The target is a glutaredoxin from Candidatus Marinimicrobia, or possibly one domain of it.

Target sequence: MKEGLKREQNTKIDVKLFVTNLCPQCVIAIDRIDRIARNNKQIDVEIVNVSNGSAGAQQFEKLTDTPYFLIQEKYVVPGTSSENYILNALKTAGAIV

Starting antibody Fv: VH: QVQLVQSGAEVKKPGSSVKVSCKASGYNFTNYNIHWVRQAPGQGLEWMGWIWPGDDVEQYNEKFKGRVTITADKSTSTAYMELSSLRSEDTAVYYCARWDNNFDYWGQGTTVTVSS VL: DIQMTQSPSSLSASVGDRVTITCKASQNIGGELAWYQQKPGKAPKSLISSASKLQSGVPSRFSGSGSGTDFTLTISSLQPEDFATYFCQQFSVYAVTFGQGTKVEIK

Backbone model:
Amino acid sequence: MKEGLKREQNTKIDVKLFVTNLCPQCVIAIDRIDRIARNNKQIDVEIVNVSNGSAGAQQFEKLTDTPYFLIQEKYVVPGTSSENYILNALKTAGAIV
Amino acid sequence: QVQLVQSGAEVKKPGSSVKVSCKASGYNFTNYNIHWVRQAPGQGLEWMGWIWPGDDVEQYNEKFKGRVTITADKSTSTAYMELSSLRSEDTAVYYCARWDNNFDYWGQGTTVTVSS
Amino acid sequence: DIQMTQSPSSLSASVGDRVTITCKASQNIGGELAWYQQKPGKAPKSLISSASKLQSGVPSRFSGSGSGTDFTLTISSLQPEDFATYFCQQFSVYAVTFGQGTKVEIK
Repeated sequence: MKEGLKREQNTKIDVKLFVTNLCPQCVIAIDRIDRIARNNKQIDVEIVNVSNGSAGAQQFEKLTDTPYFLIQEKYVVPGTSSENYILNALKTAGAIV
Repeated sequence: QVQLVQSGAEVKKPGSSVKVSCKASGYNFTNYNIHWVRQAPGQGLEWMGWIWPGDDVEQYNEKFKGRVTITADKSTSTAYMELSSLRSEDTAVYYCARWDNNFDYWGQGTTVTVSS
Repeated sequence: DIQMTQSPSSLSASVGDRVTITCKASQNIGGELAWYQQKPGKAPKSLISSASKLQSGVPSRFSGSGSGTDFTLTISSLQPEDFATYFCQQFSVYAVTFGQGTKVEIK
């Protein structure tokens, strides 16, 4: 954490990124969220691969076309979104970015 | 009809480079990944990397990083694979293939022979 | 890296035989596996995607099964045109790995 140390206690922002195999847009989205998460320890990122037969993905209702982010189990953001748009969505969800 | 047509056979000396072309027709070139796969004589298939021509997203097999460059020219619907610092073990047939949940269309193959 | 191991490396069989080829992944890949047929001097041809989805124009004697780490290609009744080398292939977000191949020869 870069600022406001006590603000990070017990306040994690859950981010799921839903992806498919050999998907160029997914490669871009993963790179973006990894970079954001490296710079903000408040953010927990899980990559959920929804390609055919993935057991991890079967428990999730498909919300939109991959890639997409699900932030705090509530906010759906297109995976093709710019880094600034993703950062703004994270701020809305309570992240200090 | 989808077609991938590759450039012709090459004979190269060790230490040189080769650039193989793969011209696509019959579909929207920017919508699909193009992969490069090679096969040495009597051997299996070895994946080299891919490019998505839409935004030039590319990935490489770690084995070939530093020696392989995959590019695409949207204006000619042509993908390229360049392999540098050639060695005798790079002698193989080189294929391009379109990805659509499987490799549904393949080029005819380009034989590259590396000999001193 | 995900390793793909095919068994057997080669086999001899007669027309009409049931042929089974297995492919084992070094880690769980779900159902992310394809099968290809290659005849000498030709590019590979897609047979099966997603472990079990038969590709267009592929005869129904071909079938695929499995999930996780263990996968099987079956030819229910081998035909003369089926003498070829067969490859399994996994794919991930970034990369592709092929099995080493299984050569099917006429007895």

The site spans a loop at Asn21 to Cys23, the helix beginning at Pro24, strand residues Val19 and Asn49, and another loop at Ser51 to Ser54. Binder residues are marked HC (heavy chain) or LC (light chain) and numbered sequentially along each chain; unmarked residues belong to the target. All structures and binding effects here are computed, not measured.

## LC Val93Pro

LC Val93, in CDR-L3, uses its backbone to hydrogen-bond with Asn21 and the Leu22 backbone. The predicted effect of proline here is negative, and the variant cannot be placed reliably. Proline lacks an amide hydrogen and restricts the backbone, which probably disrupts this pairing.

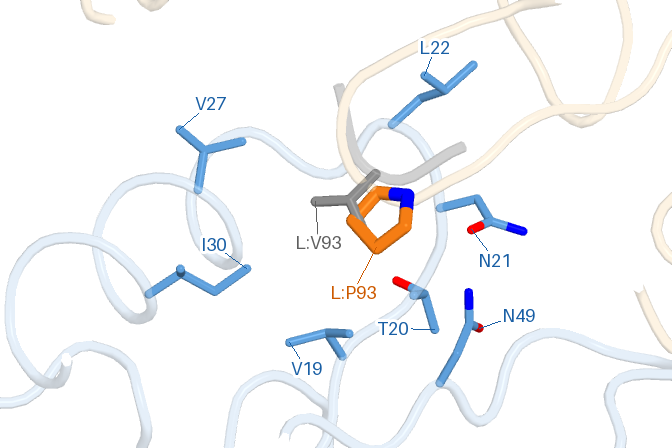
LC Val93Pro near Asn21, Leu22 and Val27, with the old side chain gray, the new one orange and target residues blue. These views use one predicted model apiece and draw its polar contacts as dashes; a bond that most other predictions lack is treated as absent in the text.

## HC Trp52Phe

HC Trp52, in CDR-H2, rests against Pro24 and Gln25. With phenylalanine, predicted binding rises, and this variant becomes the current lead. The smaller ring keeps Pro24 but releases Gln25, which now hydrogen-bonds to HC Asp55. That polar partner may suit the glutamine better.

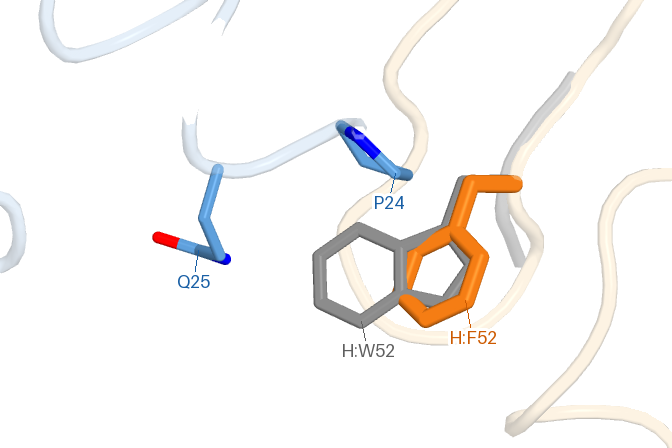
HC Trp52Phe beside Pro24 and Gln25.

## LC Gly31Asn

LC Gly31, in CDR-L1, grazes Asn52. Changing it to asparagine impairs predicted binding and leaves the pose uncertain. The loop may need glycine's flexibility or lack room for a side chain.

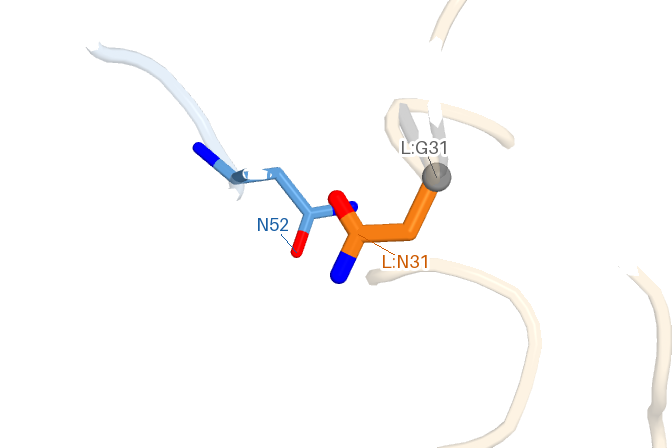
LC Gly31Asn near Asn52, overlaid on the earlier design's pose.

## HC Trp50Phe

HC Trp50, in CDR-H2, lies across Leu22, Pro24 and Val27. The computed effect of phenylalanine is strongly negative, and no dependable pose emerges. A single ring is probably too small to cover this hydrophobic patch.

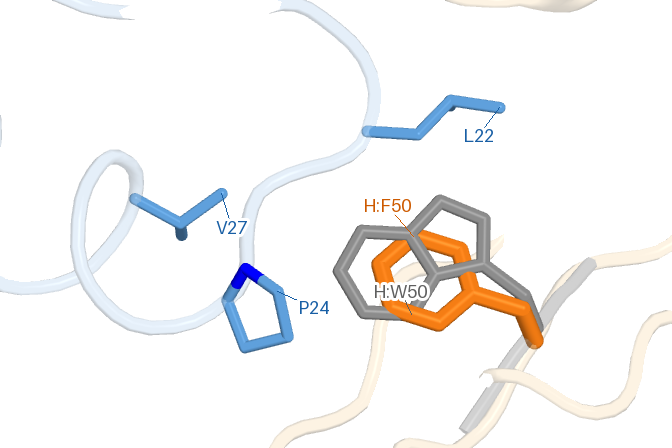
HC Trp50Phe with Leu22, Pro24 and Val27, overlaid on the earlier design's pose.

## LC Ala95Ser

LC Ala95, in CDR-L3, has only marginal contact with Leu22. Given serine, predicted binding rises sharply, and the change joins the current lead. The contact remains marginal and does not explain the gain; the hydroxyl may help shape the loop.

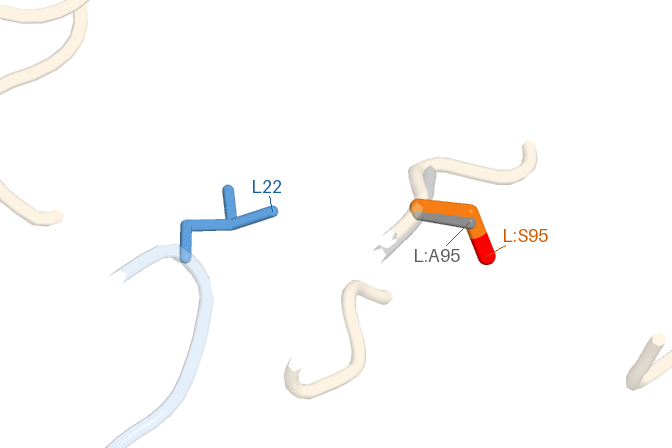
LC Ala95Ser near Leu22.

## LC Ser50Thr

LC Ser50, in CDR-L2, just reaches Asn52. Threonine takes its place, and expected binding is impaired. The contact stays as faint as before, offering no clear cause.

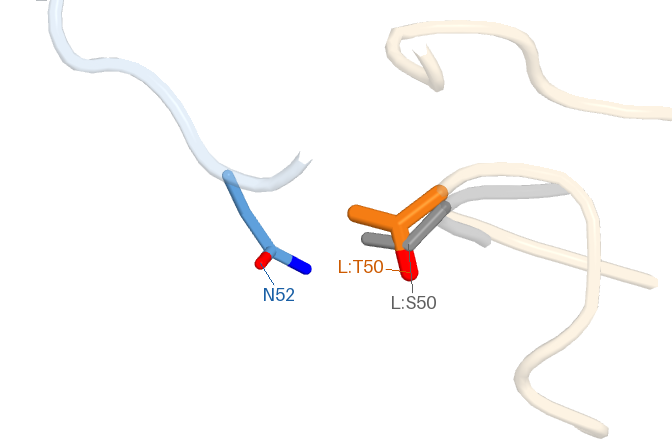
LC Ser50Thr near Asn52.

## LC Gly30Ala

LC Gly30, in CDR-L1, brushes Gly53. Alanine has a negative effect on modelled binding. The light contact shifts to Asn52, suggesting that even a methyl group alters how these loops meet.

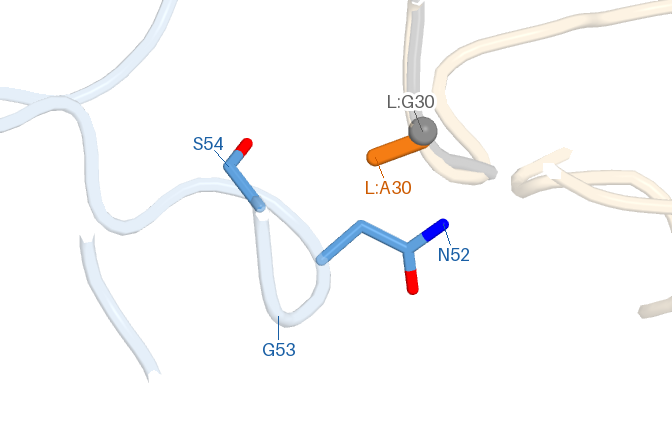
LC Gly30Ala beside Asn52, Gly53 and Ser54.

## LC Ser95Leu

The newly introduced LC Ser95 skims Leu22. With leucine instead, predicted binding drops. The larger side chain gets no better hold on Leu22. Since serine also outperforms alanine, a small polar group seems to suit this position.

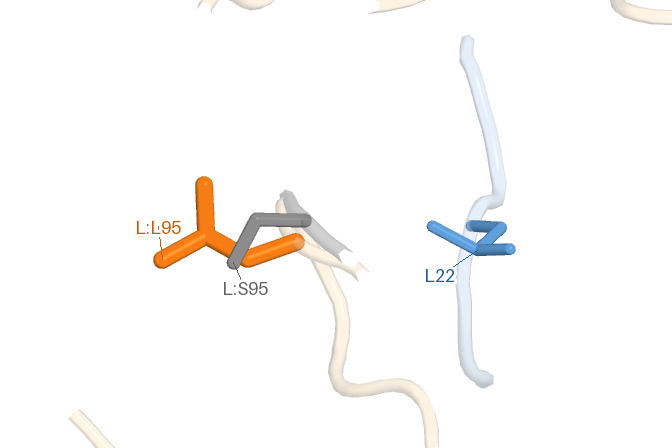
LC Ser95Leu near Leu22.

## LC Val96Gln

LC Val96, in CDR-L3, sits against Leu22. Substituting glutamine severely impairs computed binding, and the complex has no reliable arrangement. A longer, polar side chain is likely a poor neighbor for the target's leucine.

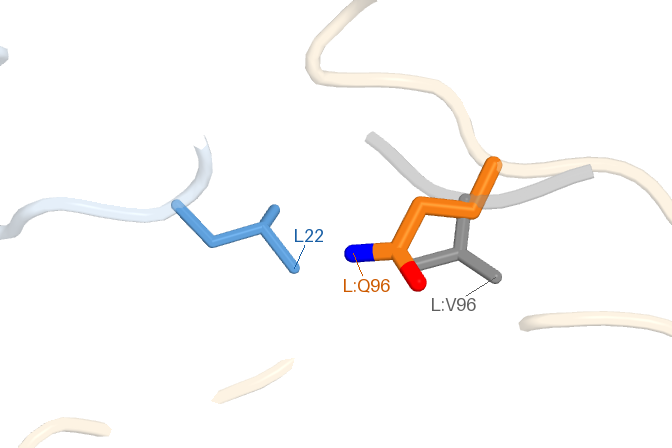
LC Val96Gln with Leu22, overlaid on the earlier design's pose.

## HC Trp50Arg

HC Trp50, covering Leu22, Pro24 and Val27, now becomes arginine. The predicted effect is strongly negative, again without a trustworthy pose. Neither a smaller ring nor a long, charged chain substitutes, which points to a need for tryptophan's broad, largely nonpolar face.

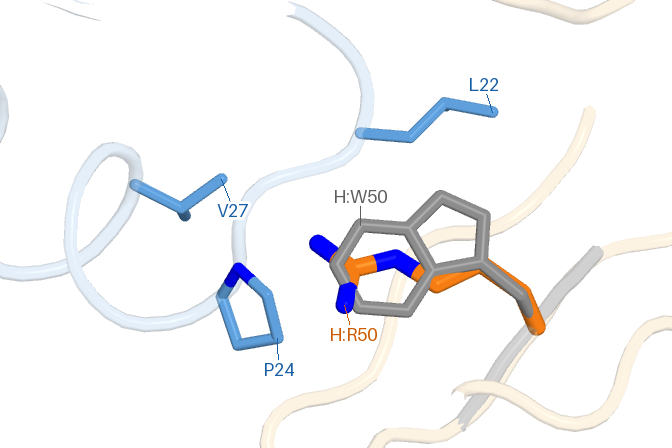
HC Trp50Arg with Leu22, Pro24 and Val27, overlaid on the earlier design's pose.

## HC Asn33Gly

HC Asn33, in CDR-H1, hydrogen-bonds to the Leu22 backbone. With glycine, modelled binding drops steeply and the placement becomes unclear. Removing the side chain eliminates that bond and may also loosen the loop.

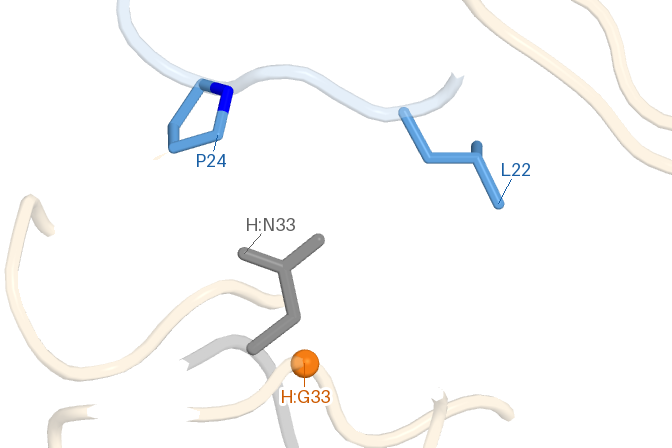
HC Asn33Gly near Leu22 and Pro24.

## HC His35Val

HC His35, in CDR-H1, presses against Leu22. Replacing it with valine impairs predicted binding. Valine makes no consistent target contact. LC Val93 gains contact with Val19, but hydrogen bonds disappear from LC Glu32 to the Asn52 backbone and from the LC Phe91 and LC Val93 backbones to Asn21. Shortening this side chain apparently lets the target shift.

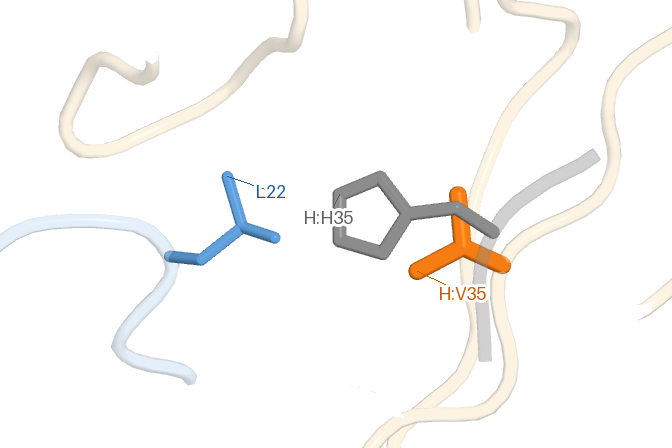
HC His35Val near Leu22.

## LC Phe91Val

LC Phe91, in CDR-L3, contacts Asn21 and Leu22, and its backbone hydrogen-bonds to Asn21. The predicted effect of valine is positive, making this variant the current lead. Valine still meets both residues, but that hydrogen bond is lost, as are LC Glu32's contacts with Ser51 and Asn52. These losses do not explain a gain; the compact side chain may simply fit better.

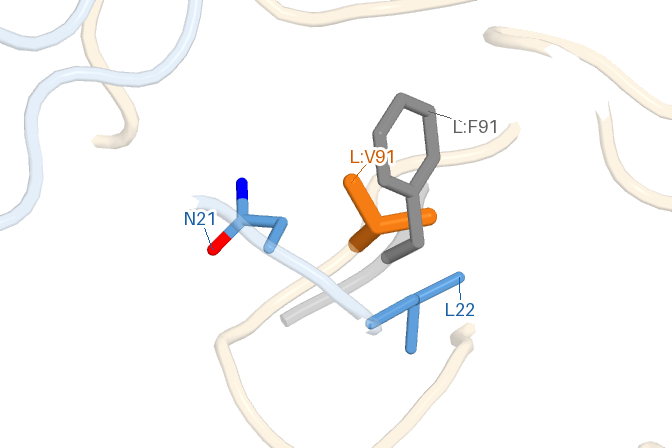
LC Phe91Val beside Asn21 and Leu22.

## LC Ser92Pro

LC Ser92, in CDR-L3, forms a backbone-to-backbone hydrogen bond with Leu22. Given proline, expected binding falls sharply, and no convincing pose is found. As at LC position 93, the rigid ring probably disturbs the backbone pairing.

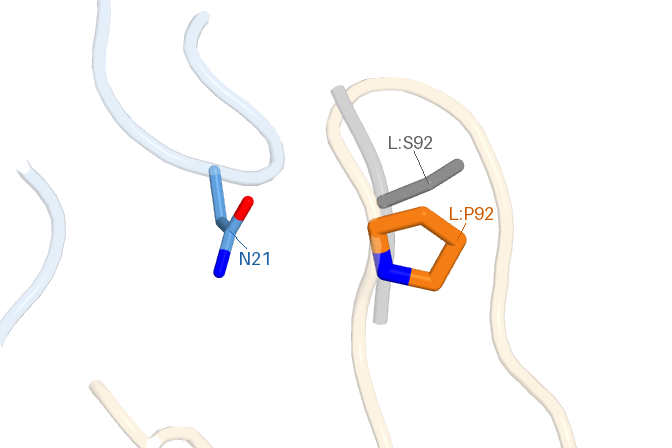
LC Ser92Pro near Asn21.

## LC Ser92Gln

The same serine, paired with Leu22 through its backbone, is changed to glutamine. There is essentially no net effect on predicted binding, so the current lead keeps serine. The hydrogen bond survives, suggesting that backbone geometry matters more here than the side chain.

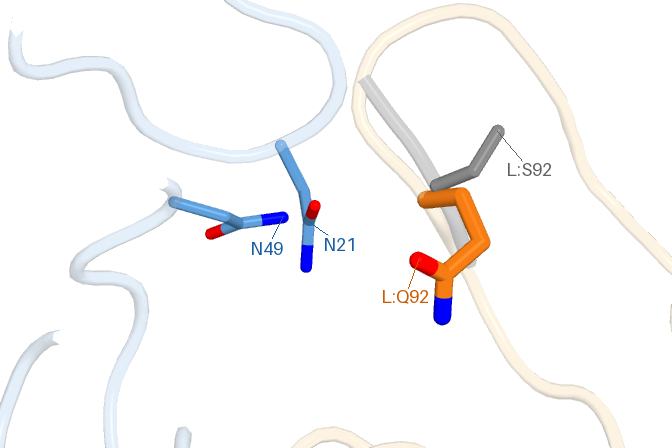
LC Ser92Gln near Asn21 and Asn49.

## HC Asp55Ile

HC Asp55, in CDR-H2, hydrogen-bonds to Gln25. The computed effect of isoleucine is negative. It lies against Pro24 and Gln25, but that nonpolar contact apparently does not repay the lost hydrogen bond.

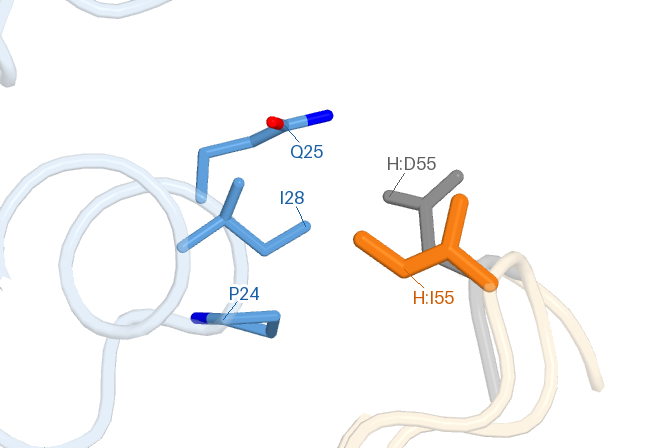
HC Asp55Ile with Pro24, Gln25 and Ile28.

## The resulting design

The best design carries HC Trp52Phe and LC Phe91Val/Ala95Ser. It is predicted to bind far better than the starting antibody, with moderate confidence in the modelled interface.

Final sequence: VH: QVQLVQSGAEVKKPGSSVKVSCKASGYNFTNYNIHWVRQAPGQGLEWMGWIFPGDDVEQYNEKFKGRVTITADKSTSTAYMELSSLRSEDTAVYYCARWDNNFDYWGQGTTVTVSS VL: DIQMTQSPSSLSASVGDRVTITCKASQNIGGELAWYQQKPGKAPKSLISSASKLQSGVPSRFSGSGSGTDFTLTISSLQPEDFATYFCQQVSVYSVTFGQGTKVEIK

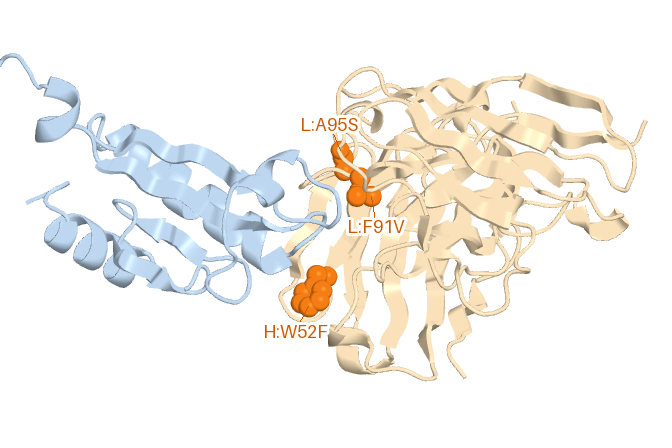
The whole final complex, with the target pale blue, the binder pale orange and the changed side chains as orange spheres.

## What this target wants

The predictions favor a binder built around Leu22. Its side chain is surrounded by HC His35, HC Trp50, HC Trp99, LC Val91 and LC Val96, while its backbone hydrogen-bonds to HC Asn33 and the main chain of LC Ser92 and LC Val93. Neighboring Asn21 bonds to LC Glu32 and the LC Val93 backbone in the final model.

Along the helix, they favor tryptophan at HC 50, the smaller phenylalanine at HC 52 against Pro24, and aspartate at HC 55 as a polar partner for Gln25. HC Val57 and LC Tyr94 add hydrophobic contact, though neither was varied. In CDR-L3, compact nonpolar residues suit LC 91 and 96, serine does best among those tried at LC 95, and LC 92 tolerates glutamine.

The predictions argue against proline at LC 92 or 93, polar replacements at HC 50 or LC 96, and shortening HC Asn33, HC His35 or HC Trp50. Facing the Asn52 loop, each enlargement tried at LC Gly30, LC Gly31 and LC Ser50 lowers predicted binding, so these are best kept small.